# Side-chain swaps in a minibinder against a peptidase C39-like protein

The target was a peptidase C39-like domain-containing protein from Ktedonobacterales.

Target sequence: MHNKQGELVNFGWIYQPLVDVGQSYGIKGHVYKTLSIEDICSLLLTGALVIASVSDEIGERNGTPITHKGGHVVLVHGFEWSHQECQTLLIHNSSGRFPELQENAVIPYDRFAAAFAGRGFAFWSVGKNDRSG

Starting minibinder: MDLDAAEDELVRRVRRSARALGANISDDPEMVRLVDFFYALVYVNELGADENASEETGRRYVELLRRAMRRLVN

Predicted starting complex, target first:
């Protein structure tokens, strides 16, 4: 249980039970087995927050080669858009090598794309529609 | 793992991260709850990333998340 084939298995050994915890607090979650960067941006615009499966190498300086996809997760909370294209993604990554790569890290699109496994999940608050106890 | 110590640490990290992000998102209580849950989930998953996956380990991290969320929602 590791690396590329086990990506969601390592993340997923606790995915569904963890998603289920959120339901008690009025939080809707959806696991995406296939997710593009454009999908992430669209989800963020709907008010979701996104956890994306990326190489832990994304926590290295932006010039350091990315050699594989997935195996780690980061929180994607924003992006910068220009000319109808996503240019950067804003993430939280506690495994970042330096503080500026940990909180509100700015990741170029190409670097994120190289590291991103095309999987993750999103969460929304459903508010009044989900009576929390 | 000491569940009480892990819970305290998790709650502190979530509050710090959510405060930083919340200044850019919303004072809406529902969004605050979503942000708290999101960070709690990410950090619980980070705690588990260095351990062998097992049913017992998974159960403990689900319990940690539940305990942390009770404190964060209050």
């Amino acid at each position: 249980m590791h690396n590329k084939q086990g990506e969601l298995v390592n993340f997923g050994w606790i995915y569904q039970p963890l998603v289920d915890v959120g339901q008690s607090y009025g939080i809707k979650g959806h696991v995406y087995k296939t997710l593009s960067i454009e999908d992430i941006c669209s989800l963020l615009l709907t008010g979701a927050l996104v956890i994306a499966s990326v190489s832990d190498e994304i926590g290295e300086r932006n010039g350091t080669p990315i050699t594989h996809k997935g195996g780690h997760v980061v929180l994607v909370h924003g992006f910068e858009w220009s000319h109808q294209e996503c240019q950067t993604l804003l993430i939280h990554n506690s495994s970042g090598r330096f503080p500026e790569l940990q909180e509100n890290a700015v990741i170029p699109y190409d670097r994120f794309a190289a590291a991103f496994a095309g999987r993750g999940f999103a969460f929304w608050s459903v508010g009044k529609n989900d009576r929390s106890g | 793992m000491d569940l009480d110590a892990a819970e305290d640490e998790l709650v502190r990290r979530v509050r710090r991260s959510a405060r930083a992000l919340g200044a850019n998102i919303s004072d809406d209580p529902e969004m605050v709850r979503l942000v708290d849950f999101f960070y709690a989930l990410v950090y619980v998953n980070e705690l588990g990333a260095d351990e062998n996956a097992s049913e017992e380990t998974g159960r403990r991290y689900v319990e940690l998340l539940r305990r942390a969320m009770r404190r964060l929602v209050n």

All structures and effects described here are model predictions, and none has been tested experimentally.

## R70->K

The starting design served as the first reference. Its R70, in helix 3, only grazed target Y25. With R70->K in place, predicted binding stayed level. The lysine variant gained a backbone hydrogen bond to Y25, apparently of little value, and the swap was not kept.

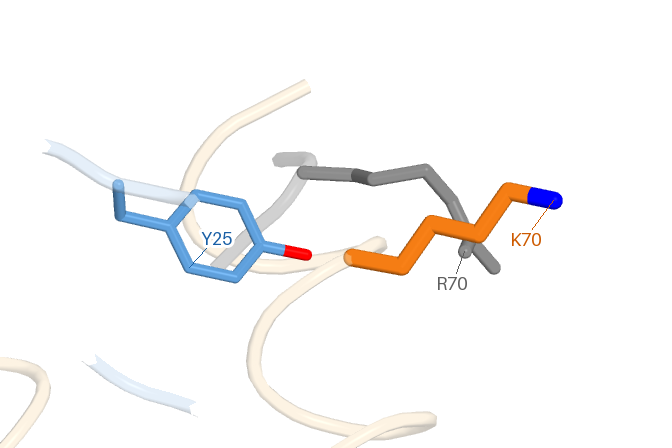
R70->K beside target Y25, with the old side chain in gray, the new one in orange and target residues in blue. These views use one predicted model apiece and draw its polar contacts as dashes; the description keeps to bonds found in a majority of the models.

## R13->K and F38->H

Binder R13, in helix 1, made no lasting contact, while F38, in helix 2, lay against target I51 and L75. The binder bearing both swaps was predicted to stick about as well as the reference. K13 stayed out of contact, and H38 additionally reached target L49 and F123, but the binder shifted and its E46 lost a hydrogen bond to target S94. The cost of a polar ring among nonpolar residues may have offset the wider contact. Neither swap was kept.

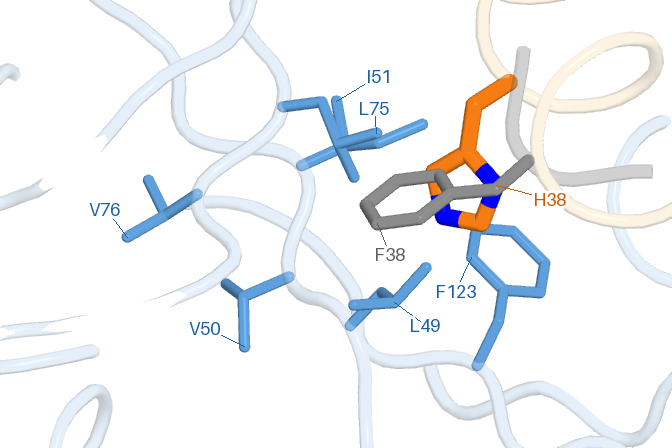
F38->H among target L49, I51, L75 and F123.

## L34->I

Binder L34, in helix 2, touched target I27, F123, W124 and S125. The model estimated that L34->I did not appreciably change binding. Isoleucine traded F123 and W124 for target L49, suggesting that either aliphatic shape suited this spot. Leucine was retained.

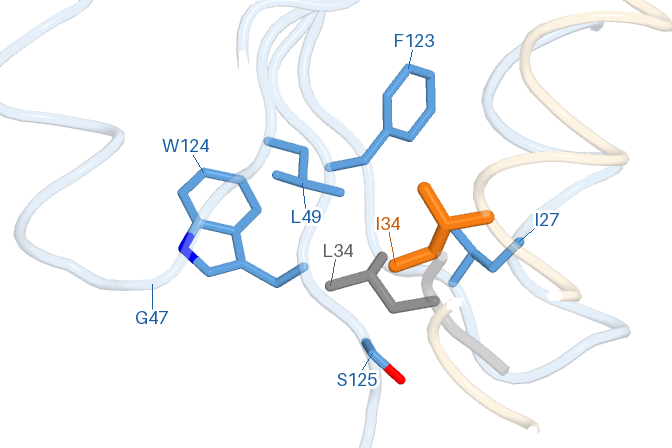
L34->I near target I27, L49, F123, W124 and S125.

## F38->M

Binder F38, which rested on target I51 and L75, was next swapped alone. Modelled in complex, the F38->M variant was a much stronger binder and became the reference. Methionine kept both contacts and added target L49, V50 and F123, while binder A20 met target E103. A flexible, nonpolar chain probably followed this hydrophobic strand surface better than a rigid ring could.

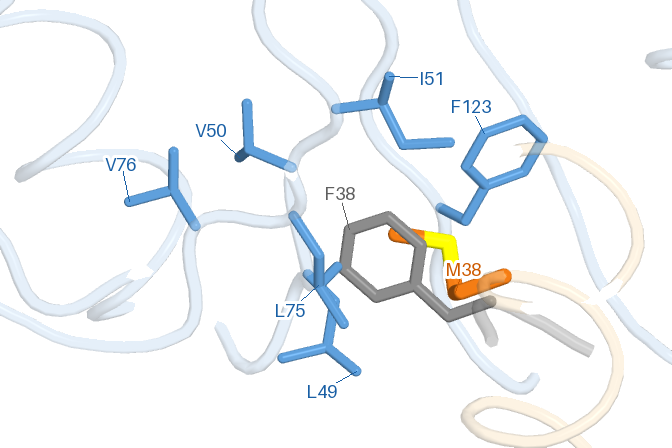
F38->M among target L49, V50, I51, L75 and F123.

## R70->W

Binder R70 still only brushed target Y25. With R70->W in place, computed binding held steady. The tryptophan variant formed a backbone hydrogen bond to Y25, as the lysine variant had, and binder R66 lost touch with target V21. The large ring apparently found nothing useful to cover and was not kept.

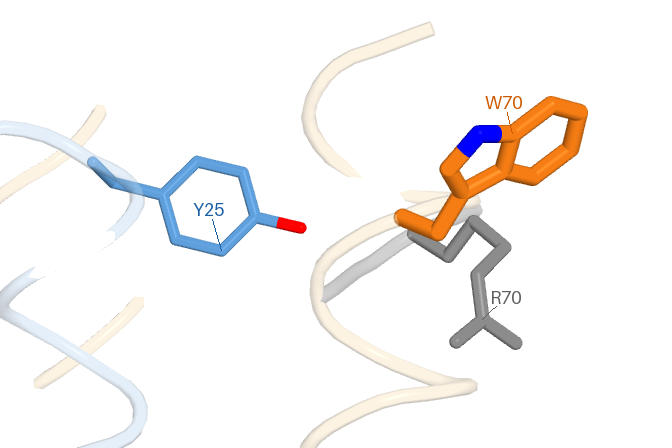
R70->W beside target Y25.

## M38->Y

Binder M38 contacted target L49, V50, I51, L75 and F123. The binder bearing M38->Y was predicted to stick far worse than the reference. Tyrosine touched target V74 and hydrogen-bonded to the backbone of target L75 and H92, but gave up L49, V50 and F123. The binder shifted, losing the hydrogen bond from its Y39 to H92 and contacts made by its V42 and R66. Accommodating the bulky, hydroxyl-bearing ring probably cost more than the new bonds returned, and methionine stayed.

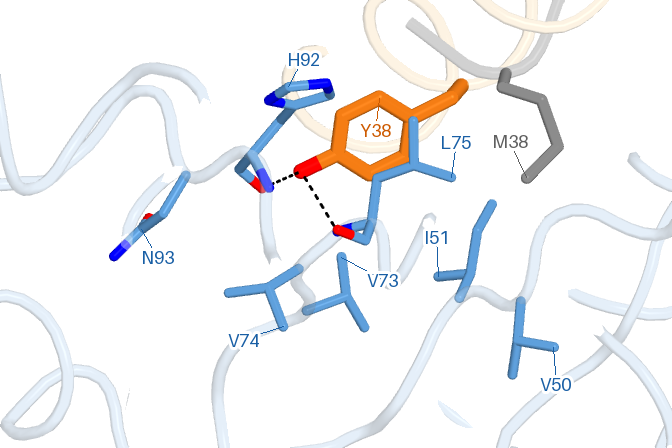
M38->Y near target V50, I51, V74, L75 and H92.

## F37->I

Binder F37, in helix 2, lay against target V21, G22, I27 and F123. The model estimated that F37->I sharply diminished binding, and the swap was rejected. The variant could not be placed reliably, so its contacts were unknown. Glycine has no side chain, and the space over target G22 may have needed a broad ring to fill it.

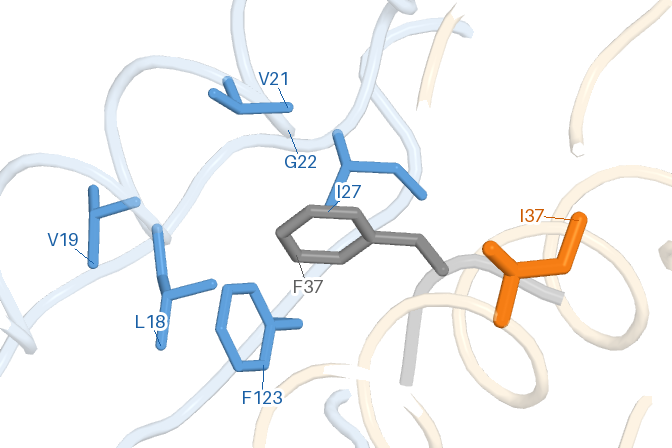
F37->I near target V21, G22, I27 and F123.

## V42->I

Binder V42, in helix 2, touched target I51 and V73. The modelled V42->I variant appeared to be a stronger binder and became the reference. Isoleucine touched the same residues, while binder Y39 lost its hydrogen bond and packing with target H92. The contacts did not explain the gain, although the extra carbon may have filled the nonpolar site more snugly.

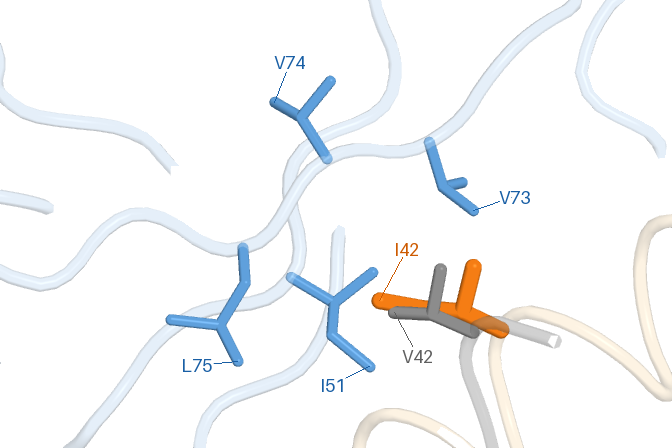
V42->I beside target I51, V73, V74 and L75.

## F37->I and Y39->A

In this reference, binder F37 contacted target V19, V21, G22, I27 and F123, whereas Y39, also in helix 2, only skimmed target L75 and H92. With F37->I and Y39->A in place, predicted binding fell steeply, and both were discarded. Again no dependable binding position emerged. F37->I alone had done similar damage, so the effect of the alanine could not be judged.

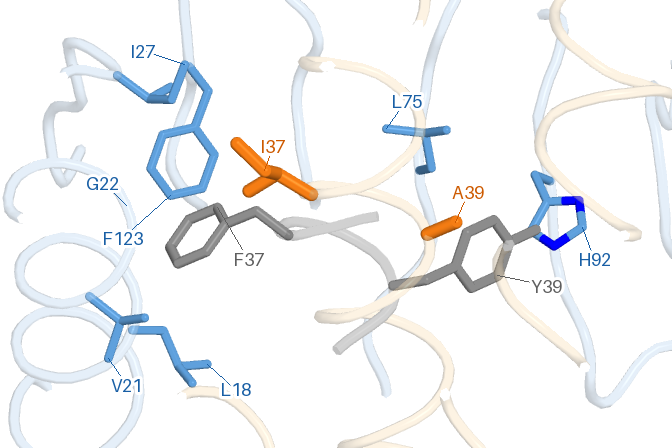
F37->I and Y39->A near target G22, I27, L75, H92 and F123.

## R60->E

Binder R60, in helix 3, had no persistent partner on the target. The binder bearing R60->E was expected to stick as well as the reference. Glutamate also stayed clear of the target, which probably explained why reversing the charge mattered little. Elsewhere, binder E51 gained a hydrogen bond to target Y15, and binder R66 left target V21. The swap was not kept.

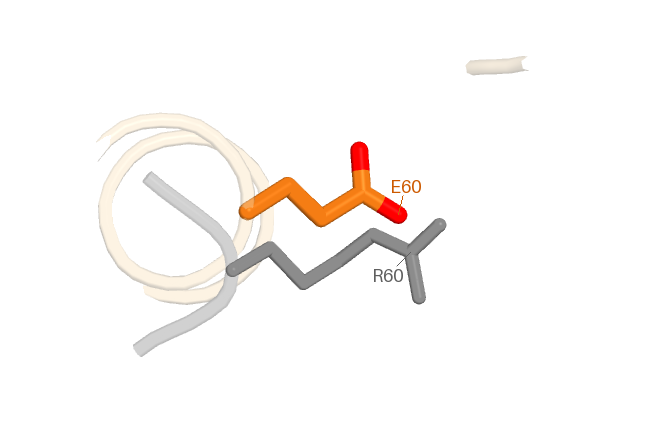
R60->E, with no target residue close enough to be drawn.

## E30->N

Binder E30, in helix 2, hydrogen-bonded to target S125. The model estimated that E30->N left binding essentially unchanged. The shorter asparagine hardly reached S125, while binder L34, Y39 and I42 gained contacts and M31 lost one. The hydrogen bond therefore seemed dispensable or easily compensated. Glutamate was retained.

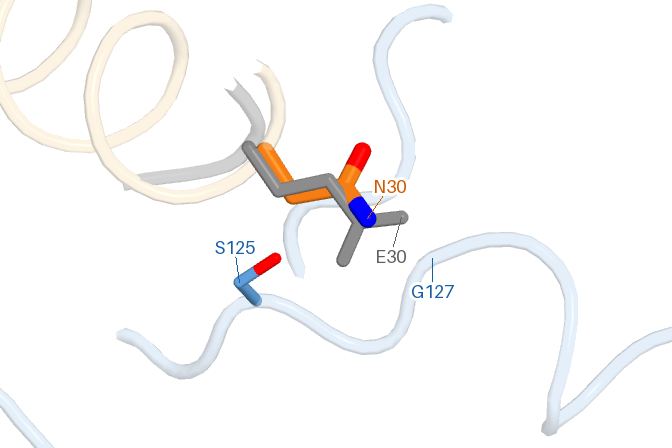
E30->N near target S125 and G127.

## F37->L

Binder F37 spanned target V19, V21, G22, I27 and F123. In the modelled complex, the F37->L variant was a far weaker binder and was rejected. Leucine held G22, I27 and F123 but missed both valines, and binder I25 and M31 lost their contacts with target H77 and L49, respectively. Together with the isoleucine result, this suggested that hydrophobicity was insufficient without the reach of the ring.

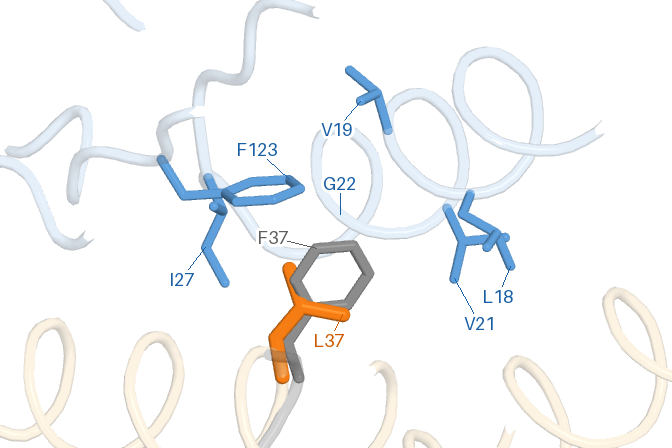
F37->L among target V19, V21, G22, I27 and F123.

## L21->F and N45->L

Binder L21, in helix 1, touched target H92, while N45, in helix 2, lay against target Y15 and hydrogen-bonded to it. With L21->F and N45->L in place, predicted binding rose, and the variant became the reference. F21 contacted target H77 instead of H92. L45 gave up the hydrogen bond but touched target Y15, V73 and F121, plausibly extending the hydrophobic interface. The gain could not be assigned to either swap alone.

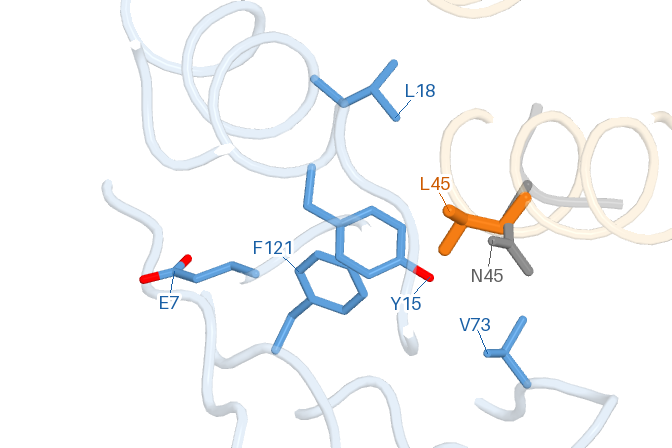
N45->L near target Y15, L18, V73 and F121.

## R66->M

Binder R66, in helix 3, leaned on target V21. The binder bearing R66->M was predicted to hold on about as well as the reference. Methionine preserved the contact, which probably relied on the hydrocarbon part of the side chain rather than its charge. Arginine stayed.

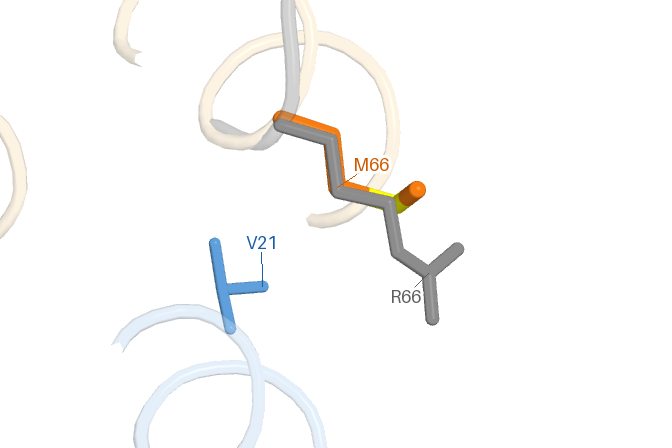
R66->M beside target V21.

## R70->I

Binder R70 remained in marginal contact with target Y25. The model estimated that R70->I made no real difference to binding, and it was not kept. Isoleucine was equally peripheral, consistent with a position that tolerated charged, aromatic and aliphatic residues alike.

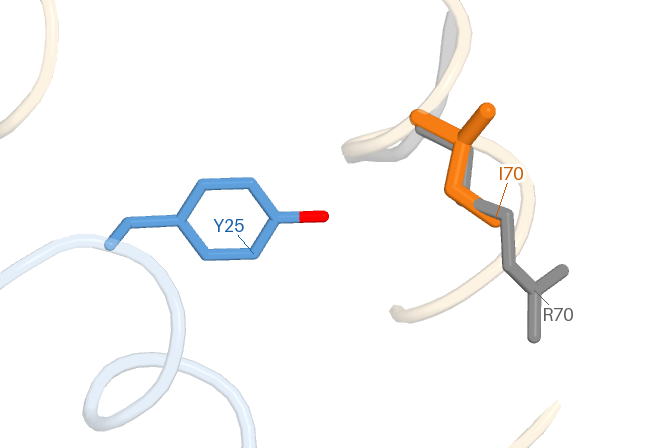
R70->I beside target Y25.

## F21->M

Binder F21 rested against target H77. The modelled F21->M variant seemed no different as a binder, and phenylalanine was retained. Methionine made no consistent contact, while binder V44 picked up target L18. The ring thus appeared unnecessary, hinting that L45 had supplied the earlier joint gain, although N45->L was never tried alone.

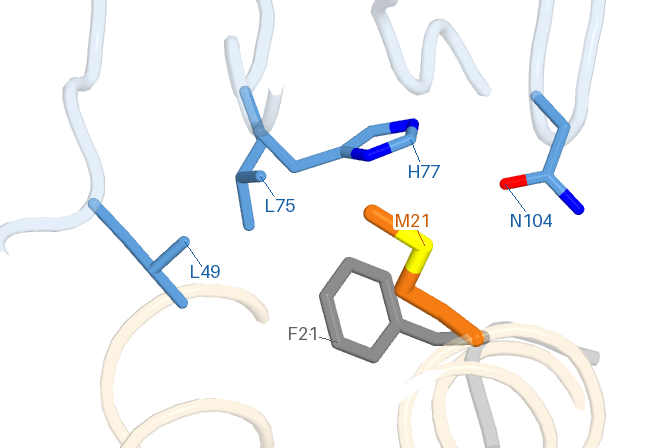
F21->M near target L49, L75, H77 and N104.

## R33->M

Binder R33, in helix 2, lay along target Y25 and hydrogen-bonded to its backbone. With R33->M in place, predicted binding stayed level. Methionine kept the packing without the bond, suggesting that this polar contact contributed little. The swap was not carried forward.

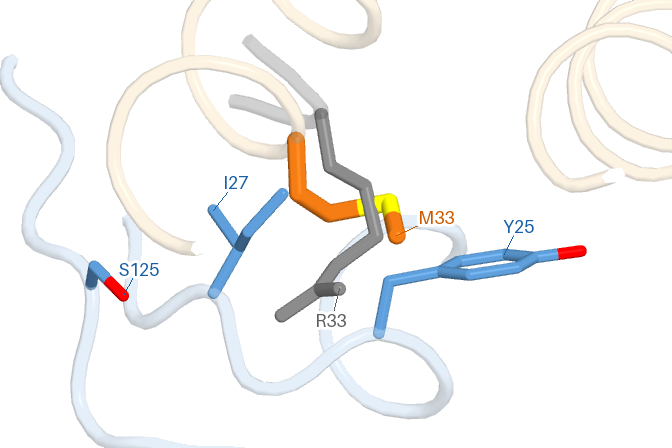
R33->M near target Y25, I27 and S125.

## I42->V and L45->N

Binder I42 touched target I51, V73 and L75, and binder L45 touched target Y15, V73 and F121. The binder bearing both reversions to the starting residues was predicted to stick worse than the reference, and neither was kept. V42 reached only I51, N45 scarcely met V73, and binder R33 lost its hydrogen bond to target Y25. Reduced nonpolar coverage was the likely cause, though the share of each swap was unresolved.

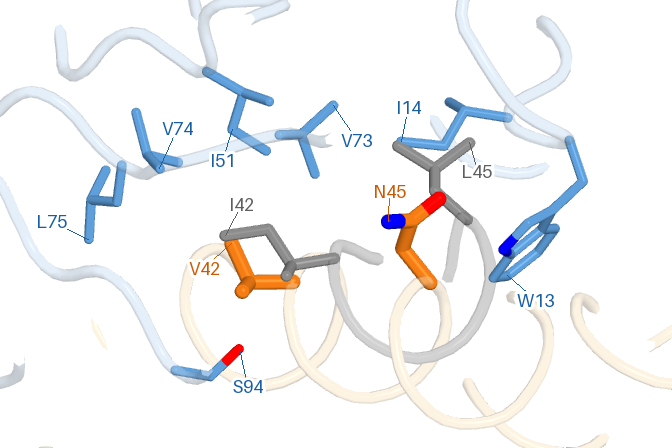
I42->V and L45->N near target I51, V73, V74 and L75.

## F37->L and L65->P

Binder F37 covered target V21, G22, I27 and F123, while L65, in helix 3, touched target L18 and V21. The model estimated that F37->L with L65->P greatly diminished binding, and both were rejected. No trustworthy arrangement of the complex was obtained. Proline tends to break helices and may have added harm, but F37->L alone had already caused a large predicted loss.

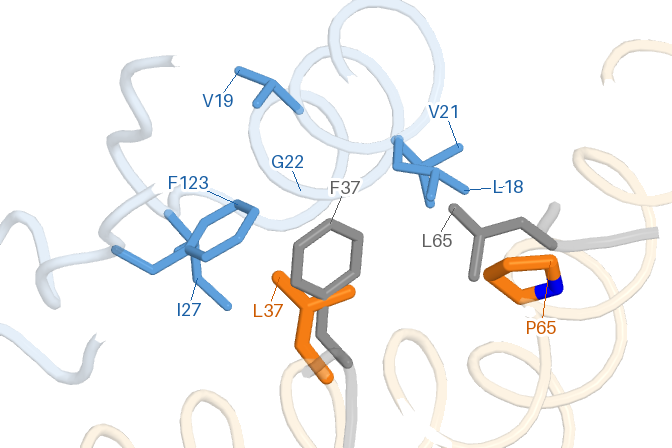
F37->L and L65->P near target L18, V21, G22, I27 and F123.

## Final design and target preferences

The best design carried L21->F, F38->M, V42->I and N45->L. It was predicted to bind far better than the starting design, with a confidently modelled interface.

Final minibinder: MDLDAAEDELVRRVRRSARAFGANISDDPEMVRLVDFMYALIYVLELGADENASEETGRRYVELLRRAMRRLVN

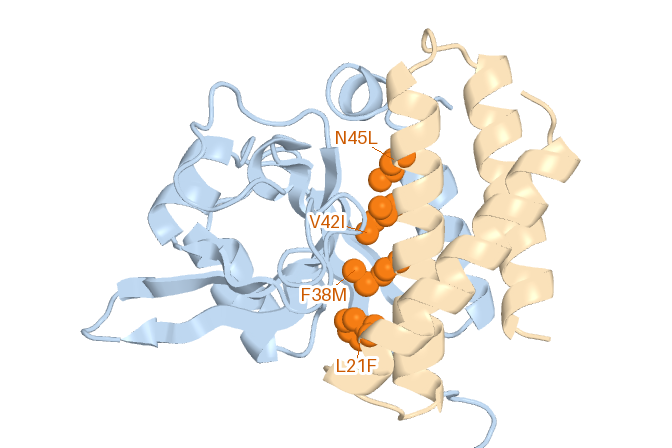
The final complex, with the target in pale blue, the binder in pale orange and the side chains that differ from the start as orange spheres.

The predictions favored a continuous nonpolar face on binder helix 2. Position 37 called for phenylalanine over target V21, G22, I27 and F123. Position 38 did best with flexible methionine against target L49, V50, I51, L75 and F123. Isoleucine was preferred at 42, against target I51, V73 and L75. Leucine at 45, against target Y15, V73 and F121, was supported only by paired swaps. Binder L34, L41, V62 and L65 extended this surface, although only position 34, which also accepted isoleucine, was varied alone.

Binder positions 30, 33, 60, 66 and 70 tolerated the swaps tried, as did position 21 with methionine, and individual hydrogen bonds at the rim seemed to count for little. The predictions argued against smaller aliphatic residues at 37, rings at 38 (especially tyrosine), and a joint return to smaller or more polar residues at 42 and 45.